# Mutating a minibinder against a bacterial pyridoxamine 5'-phosphate oxidase domain protein

The target is a bacterial protein with a putative pyridoxamine 5'-phosphate oxidase domain.

Target sequence: MSGPLAINSIFEYIDSLSVMVLSTACFDTETEGGTACASGKIGPEAAQSQGPLVLRSTPVFFARKNNSFYFISVAKTVHARNISQNPYISAAVTKNYRNYRDIKGVQLFGRCSEIEGLTGIARAAMVYFSKFSDLKSFMQMDLLKSAVDVKWYELAAERLIYTDNTIRFGYKEEVEL

Starting minibinder: MSAKERIKEFLENGKDMSDEEIEQFFEDAEKEGNKDAFKRLKASGYKAKEVTQFLLKLLDDLE

Folding the sequences together gives this model.
């Protein structure tokens, strides 16, 4: 059982990093090309299909408030469509390590959804802008100011798995959020 | 409190504000000279792009 001190240390690690890698999925139905997740079938109905499960790994800049992980994306990306069809995803937060002994990492699990409405978007944006305060030099500023249709997302984390080899080889802690 | 101070406070504390406090912030920003931008924002139905652009305009005004 994790204690309050352990979760704060895990969150400090997460907040020290800027990118998480999303894992999103769809069932690939038989369509032109055989790899497109364009069918719209997800959830229990899609699980009854015989098409293979197709995964996408997508790096996104994120900012955390409590158990919420906010990020932006351009509409009509594959991961955005995957999320709208199957909102239960995972994400990985880790940095580049050369030595196994130094590895730390977090796997997040939860429900991801597009944020709509004035107050929800404003809150997500303030969390995001607070983390990335040098927005004028931040490469995403051009995207945010452009005519491109951007959307805000919240990963509401329900569970995480923390790995920290600096405590001992193979140290893992699973936390319900 | 000046408009600039209100926007700065929103940046620092907005993540902790209630929906009602956030709504009041936008109403105040409209009254403080952002009427055309706010009209477009409302007409869009508060689409993410328009809310984001409105907030970025307010941040630019802090300079």
């Amino acid at each position: 059982m994790s204690g309050p001190l352990a979760i704060n240390s895990i969150f400090e690690y997460i907040d020290s990093l800027s990118v998480m890698v999303l894992s999103t999925a769809c069932f690939d139905t038989e369509t032109e090309g055989g790899t497109a997740c364009a069918s719209g079938k997800i959830g229990p109905e899609a699980a009854q299909s015989q098409g293979p499960l197709v995964l996408r790994s997508t790096p996104v800049f994120f900012a955390r408030k409590n158990n919420s992980f906010y990020f932006i994306s351009v509409a009509k990306t594959v991961h955005a469509r995957n999320i709208s069809q199957n909102p239960y995803i995972s994400a990985a937060v880790t940095k580049n390590y050369r030595n196994y002994r130094d590895i730390k990492g977090v796997q997040l699990f939860g429900r991801c959804s597009e944020i709509e409405g004035l107050t929800g978007i404003a809150r997500a944006a303030m969390v995001y802008f607070s983390k990335f305060s040098d927005l004028k030099s931040f490469m995403q500023m051009d995207l945010l100011k452009s005519a491109v249709d951007v959307k805000w997302y919240e990963l509401a984390a329900e569970r995480l798995i923390y790995t920290d080899n600096t405590i001992r080889f193979g140290y893992k802690e699973e936390v319900e959020l | 409190m000046s408009a600039k101070e209100r926007i700065k406070e929103f940046l620092e504390n907005g993540k902790d504000m209630s929906d009602e406090e956030i709504e009041q912030f936008f109403e105040d920003a409209e009254k403080e000279g952002n009427k055309d931008a706010f009209k477009r924002l409302k007409a869009s139905g508060y689409k993410a792009k328009e809310v984001t652009q409105f907030l970025l305009k307010l941040l630019d005004d802090l300079e």

Every structure and outcome here is a computer prediction, not a laboratory measurement.

## Step 1: E23I

The binder's E23, in helix 2, rests against the target's T119. Could E23I boost predicted binding?

Yes, it likely does, and this design becomes the template, the best so far and the base for further mutations. I23 still touches T119, while the binder's M17 and F25 now reach the target's M126, and its K49 meets the target's V148. A hydrophobic side chain probably suits threonine's methyl group better than a charged one.

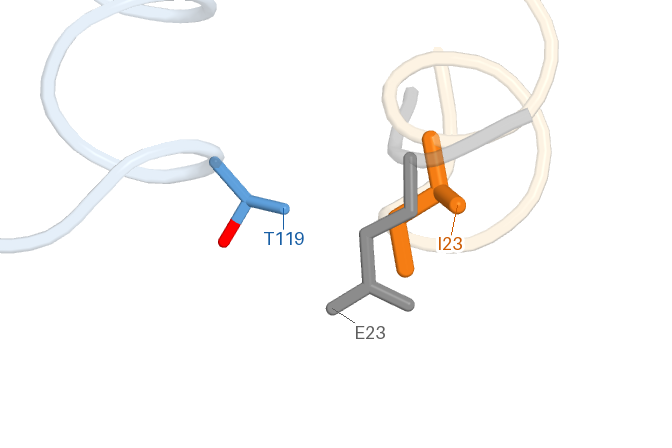
E23I beside the target's T119, with the old side chain in gray, the new one in orange and the target in blue. The close-ups each come from a single predicted structure, whose polar contacts are dashed; the text counts only contacts that most of the models share.

## Step 2: T52L/D60S

In binder helix 4, T52 hydrogen-bonds to the target's W152, and D60 forms a salt bridge with the target's K145. How does T52L/D60S change predicted affinity?

It lowers it sharply. L52 leans on the target's F129 but cannot make the hydrogen bond, and S60 finds no lasting partner. The binder's L55 also slips off the target's A122. Two polar links vanish together, so either mutation could be responsible.

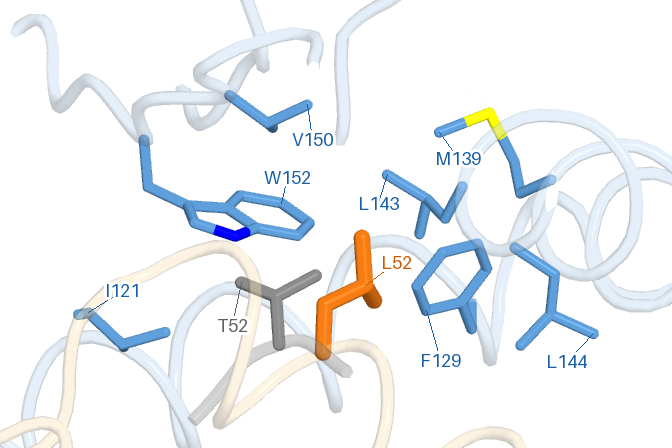
T52L among target residues including F129, L144, V150 and W152.

## Step 3: A37E

A37 sits in binder helix 3 and makes no stable contact with the target. Would A37E make predicted binding worse or better?

Better, and A37E joins the template. The glutamate has no lasting target partner either, and the binder's V51 even loses touch with the target's A122. The contacts do not explain this gain.

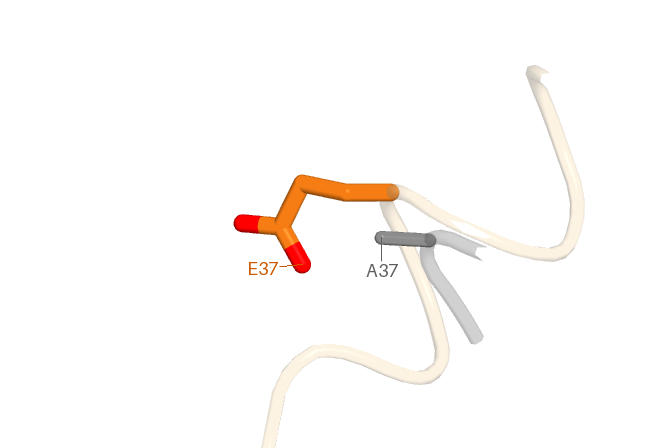
A37E, with no target residue near enough to draw.

## Step 4: L55H

L55, in binder helix 4, lies against the target's A122 and M126. Is L55H an upgrade?

No, it is predicted to be a large downgrade. H55 keeps both contacts and adds the target's A125, but the binder's L11 loses the target's F129. A rigid, polar ring is probably a poor match for this hydrophobic patch.

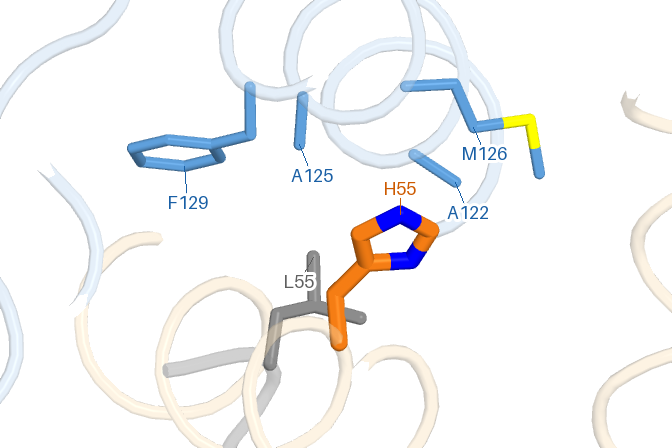
L55H with the target's A122, A125, M126 and F129.

## Step 5: K15R/L55P

The binder's K15, in helix 1, touches the target's V127, and L55 covers the target's A122 and M126. Does K15R/L55P retain, exceed or fall short of the template's predicted binding?

It falls far short. R15 only grazes the target's K65 and N66, and P55 keeps just M126. The binder's F10 shifts toward the target's K65 and R123, while its L11 and L56 lose the target's F129 and L144. Proline lacks the backbone NH a helix needs, making it a natural suspect, although K15R may contribute.

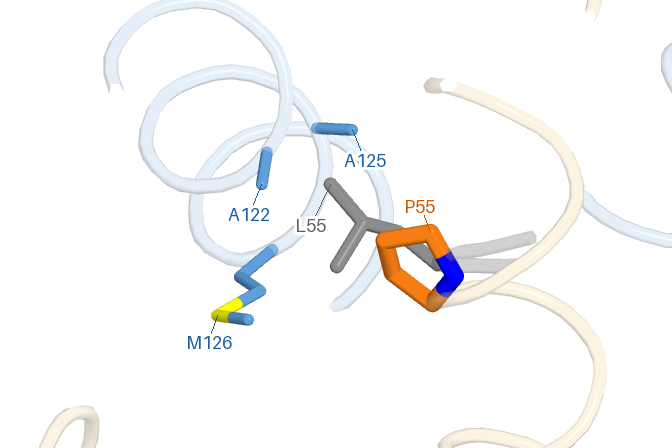
L55P near the target's A122, A125 and M126, with the old binder overlaid on the new pose.

## Step 6: I23M/L55K

The binder's I23 contacts the target's T119, and L55 sits on the target's A122 and M126. Is I23M/L55K tolerated without loss of predicted affinity?

No, the predicted loss is severe. The binder no longer takes up a reliable position on the target, so there are no new contacts to trust. Burying lysine's charge in a hydrophobic patch would plausibly be costly, but its effect cannot be separated from that of I23M.

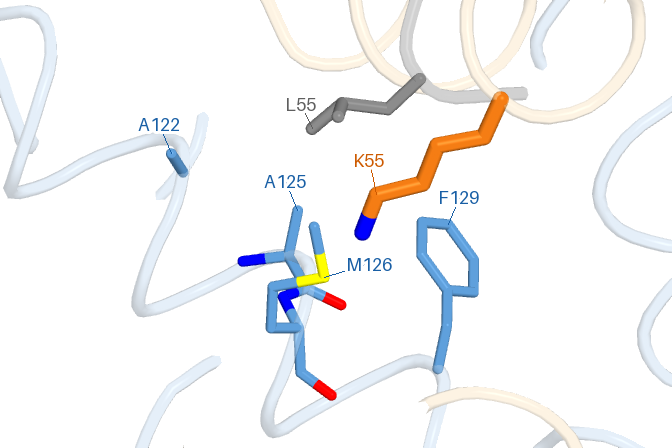
L55K with the target's A122, A125, M126 and F129.

## Step 7: I22N/D60E

I22, in binder helix 2, nestles against the target's T119 and R123, while the binder's D60 pairs with the target's K145. Could I22N/D60E strengthen predicted binding?

No, it likely weakens it a great deal. E60 preserves the salt bridge, but N22 merely brushes the target's T119 and A122, and the binder's L11 loses the target's F129. Lost hydrophobic packing at position 22 looks the likelier cause, though this pair alone cannot establish that.

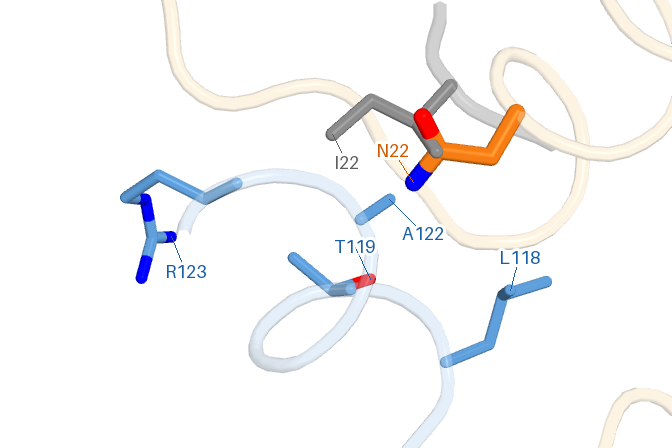
I22N beside the target's L118, T119, A122 and R123.

## Step 8: D16N/K49D

D16, in binder helix 1, forms a salt bridge with the target's K65. K49, in binder helix 4, hydrogen-bonds to the backbone of the target's A147 and touches its V150. What does D16N/K49D do to predicted affinity?

It lowers it. The neutral N16 hardly reaches K65. D49 stays on V150 and moves its hydrogen bond to the backbone of the target's D149, and the binder's Q53 gains contact with the target's K145. The missing salt bridge could explain the drop, as could placing one aspartate near another.

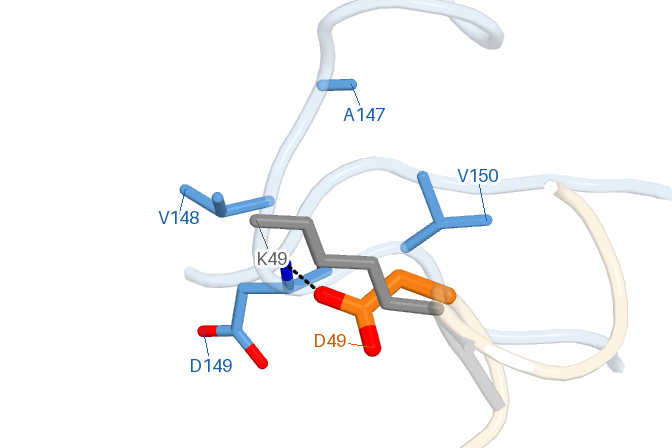
K49D next to the target's A147, V148, D149 and V150.

## Step 9: L55I

Isoleucine has the same atoms as the binder's L55, which rests on the target's A122 and M126. Would L55I make predicted binding better or worse?

Worse. I55 keeps both partners and adds the target's A125. The binder's F10, V51 and T52 also gain contacts, while its L11 loses the target's F129. Isoleucine branches closer to the backbone, which may force the helices to settle differently. Extra contacts need not mean a better fit.

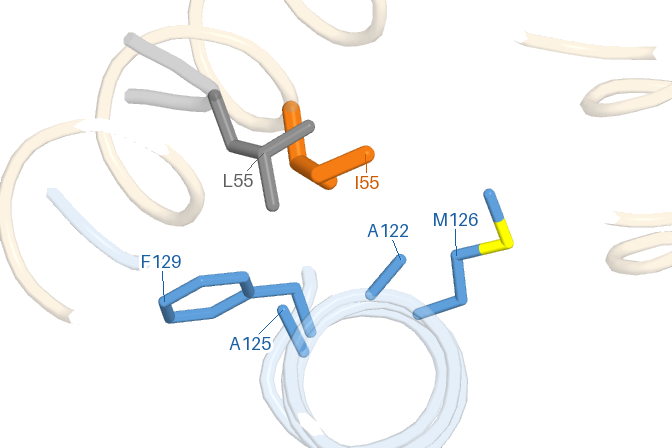
L55I with the target's A122, A125, M126 and F129.

## Step 10: L55F

Phenylalanine would put an aromatic ring where the binder's L55 meets the target's A122 and M126. Is L55F an upgrade?

No, it is a predicted downgrade. F55 spreads across the target's A122, A125, M126 and F129, with no contacts lost elsewhere. The contacts offer no clear explanation, though the ring may be too bulky to sit comfortably.

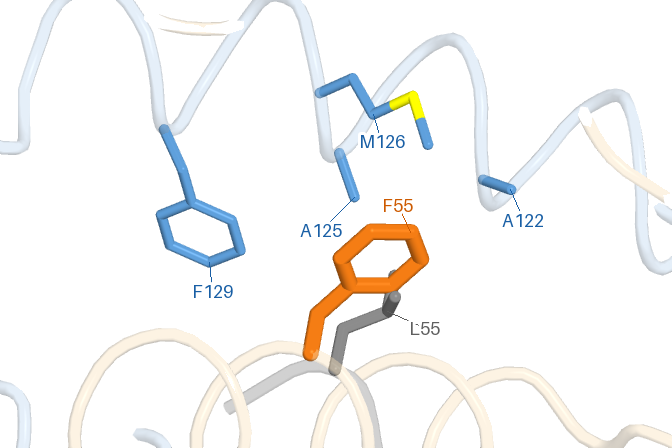
L55F with the target's A122, A125, M126 and F129.

## Step 11: F26L

F26, in binder helix 2, spans the target's L118 and A122. Does F26L match, beat or trail the template's predicted binding?

It trails by a wide margin. L26 reaches L118 but not A122. The binder's T52 gains the target's F129, while its L11 and L56 lose the target's F129 and L144. The larger ring probably fills space that leucine cannot, helping to hold neighboring helices in position.

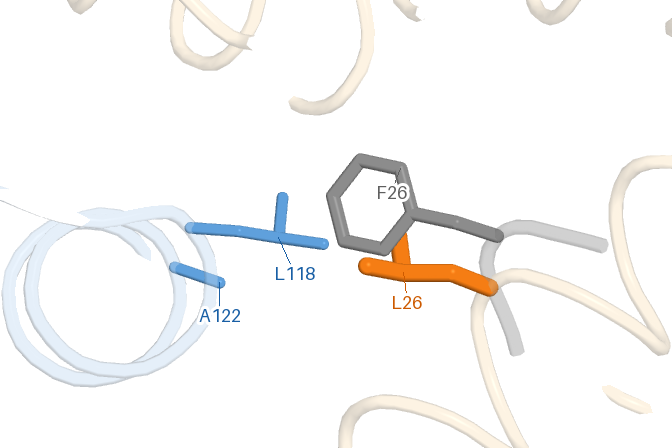
F26L against the target's L118 and A122.

## Step 12: L59N

L59, near the end of binder helix 4, leans on the target's F129. Can the binder take L59N without losing predicted affinity?

No, predicted affinity drops. N59 leaves F129 and hydrogen-bonds to the target's K136, while the binder's L56 trades the target's L144 for Q140. The binder's K49 also gains a hydrogen bond to the backbone of the target's S146. These polar links, which compete with water, apparently do not repay the lost hydrophobic contacts.

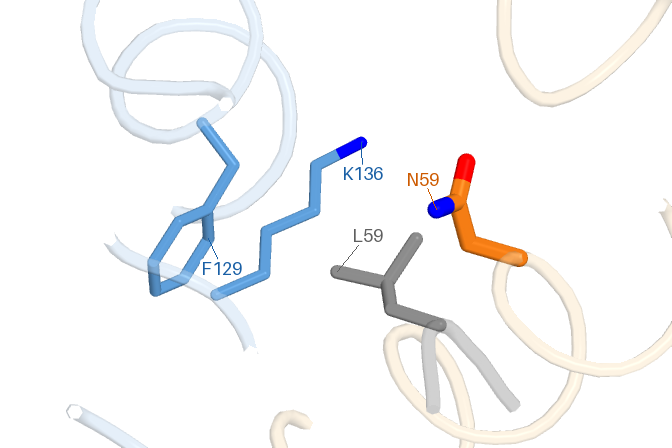
L59N with the target's F129 and K136.

## Step 13: I22Q

The binder's I22 fits against the target's T119 and R123. Could I22Q on its own boost predicted binding?

No, it likely reduces it sharply. Q22 only skims the target's T119, A122, R123 and M126, and the binder's D19 loses both its hydrogen bond and its packing with T119. Together with step 7, this suggests that position 22 needs a snug hydrophobic side chain, which a polar amide cannot supply.

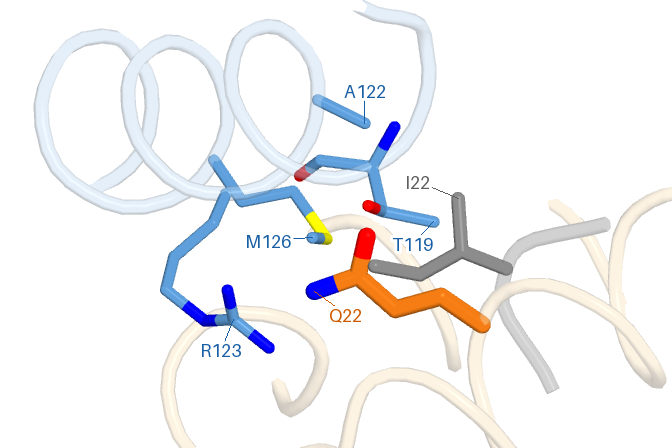
I22Q beside the target's T119, A122, R123 and M126.

## Step 14: E9H/D36E

Neither E9 in binder helix 1 nor D36 in binder helix 3 has a lasting target contact. How does E9H/D36E change predicted affinity?

It raises it, and both mutations enter the template. Neither new residue engages the target consistently, so the contacts leave the gain unexplained. Glutamate generally favors helices more than aspartate does, but neither mutation can be credited alone.

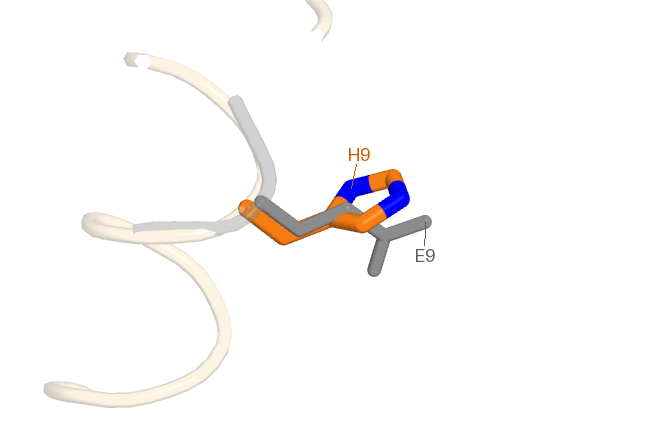
E9H, with no target residue close enough to show.

## Step 15: L55M

Methionine is an unbranched, flexible alternative to the binder's L55, which contacts the target's A122 and M126. Would L55M leave predicted binding worse or better?

Much worse. M55 keeps M126 but swaps A122 for the target's A125. The binder's I22 gains M126, and its L11 loses the target's F129. With isoleucine and phenylalanine also falling behind, the site seems to favor leucine's particular shape as well as its hydrophobicity.

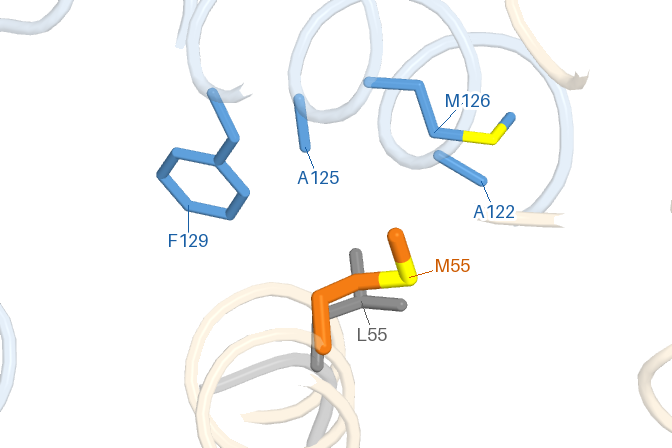
L55M with the target's A122, A125, M126 and F129.

## Step 16: L11I/M17F

L11, in binder helix 1, touches the target's F129, and the binder's loop residue M17 makes a backbone hydrogen bond to the target's R123. Is L11I/M17F an upgrade?

No, the prediction is a downgrade. F17 keeps the hydrogen bond, which needs no particular side chain, but I11 leaves F129 for the target's M126 and S130. Several other weaker designs lose that same F129 contact, so it may matter, although M17F could share the blame.

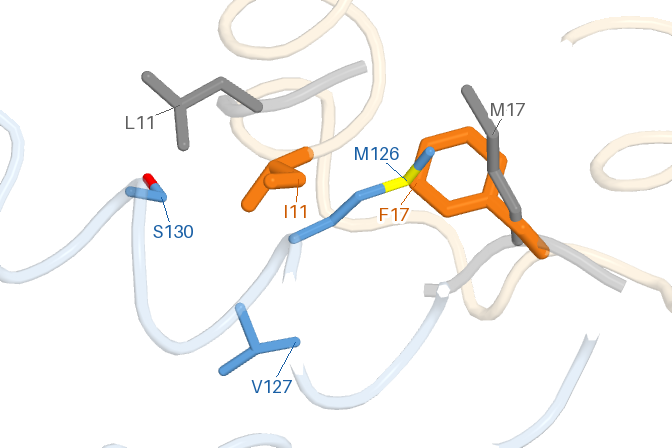
L11I/M17F near the target's M126, V127 and S130, with the old binder overlaid on the new pose.

## The final design

The best design comes from step 14 and carries E9H/E23I/D36E/A37E. It is predicted to bind far better than the starting design, with a confidently modelled interface.

Final sequence: MSAKERIKHFLENGKDMSDEEIIQFFEDAEKEGNKEEFKRLKASGYKAKEVTQFLLKLLDDLE

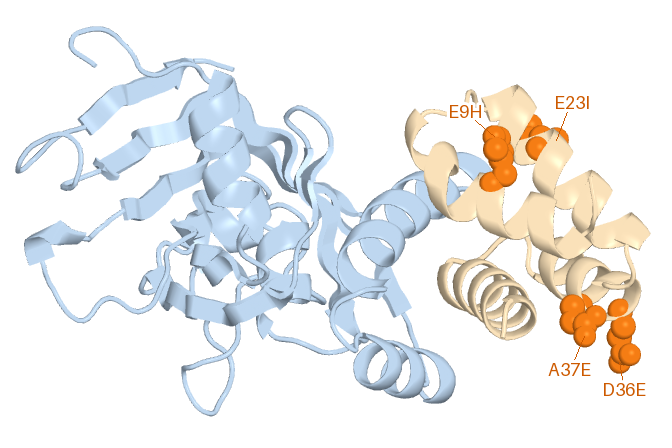
The final complex, with the target in pale blue, the binder in pale orange and the mutated side chains as orange spheres.

## What this target wants

The predictions favor closely fitted hydrophobic side chains along the target helix running from L118 to F129. The binder's F26 covers L118 and A122, its I22 and I23 meet T119, and its L55 sits on A122 and M126, ahead of every replacement tried. The binder's L11, L56 and L59 gather around F129, while its F10 and V51 add packing that was never tested by mutation.

Around this core, the favored design keeps salt bridges from the binder's D16, D19 and D60 to the target's K65, R123 and K145, respectively. The binder's T52 hydrogen-bonds to the target's W152, and its K49 and Q53 to the target's backbone. These polar residues were changed only in pairs or not at all, so their individual worth is uncertain.

The predictions argue against polar side chains at binder positions 22, 55 and 59, against shrinking F26, and against treating hydrophobic residues as interchangeable. They also reward a look beyond the interface, since I23 is the only retained mutation that steadily touches the target.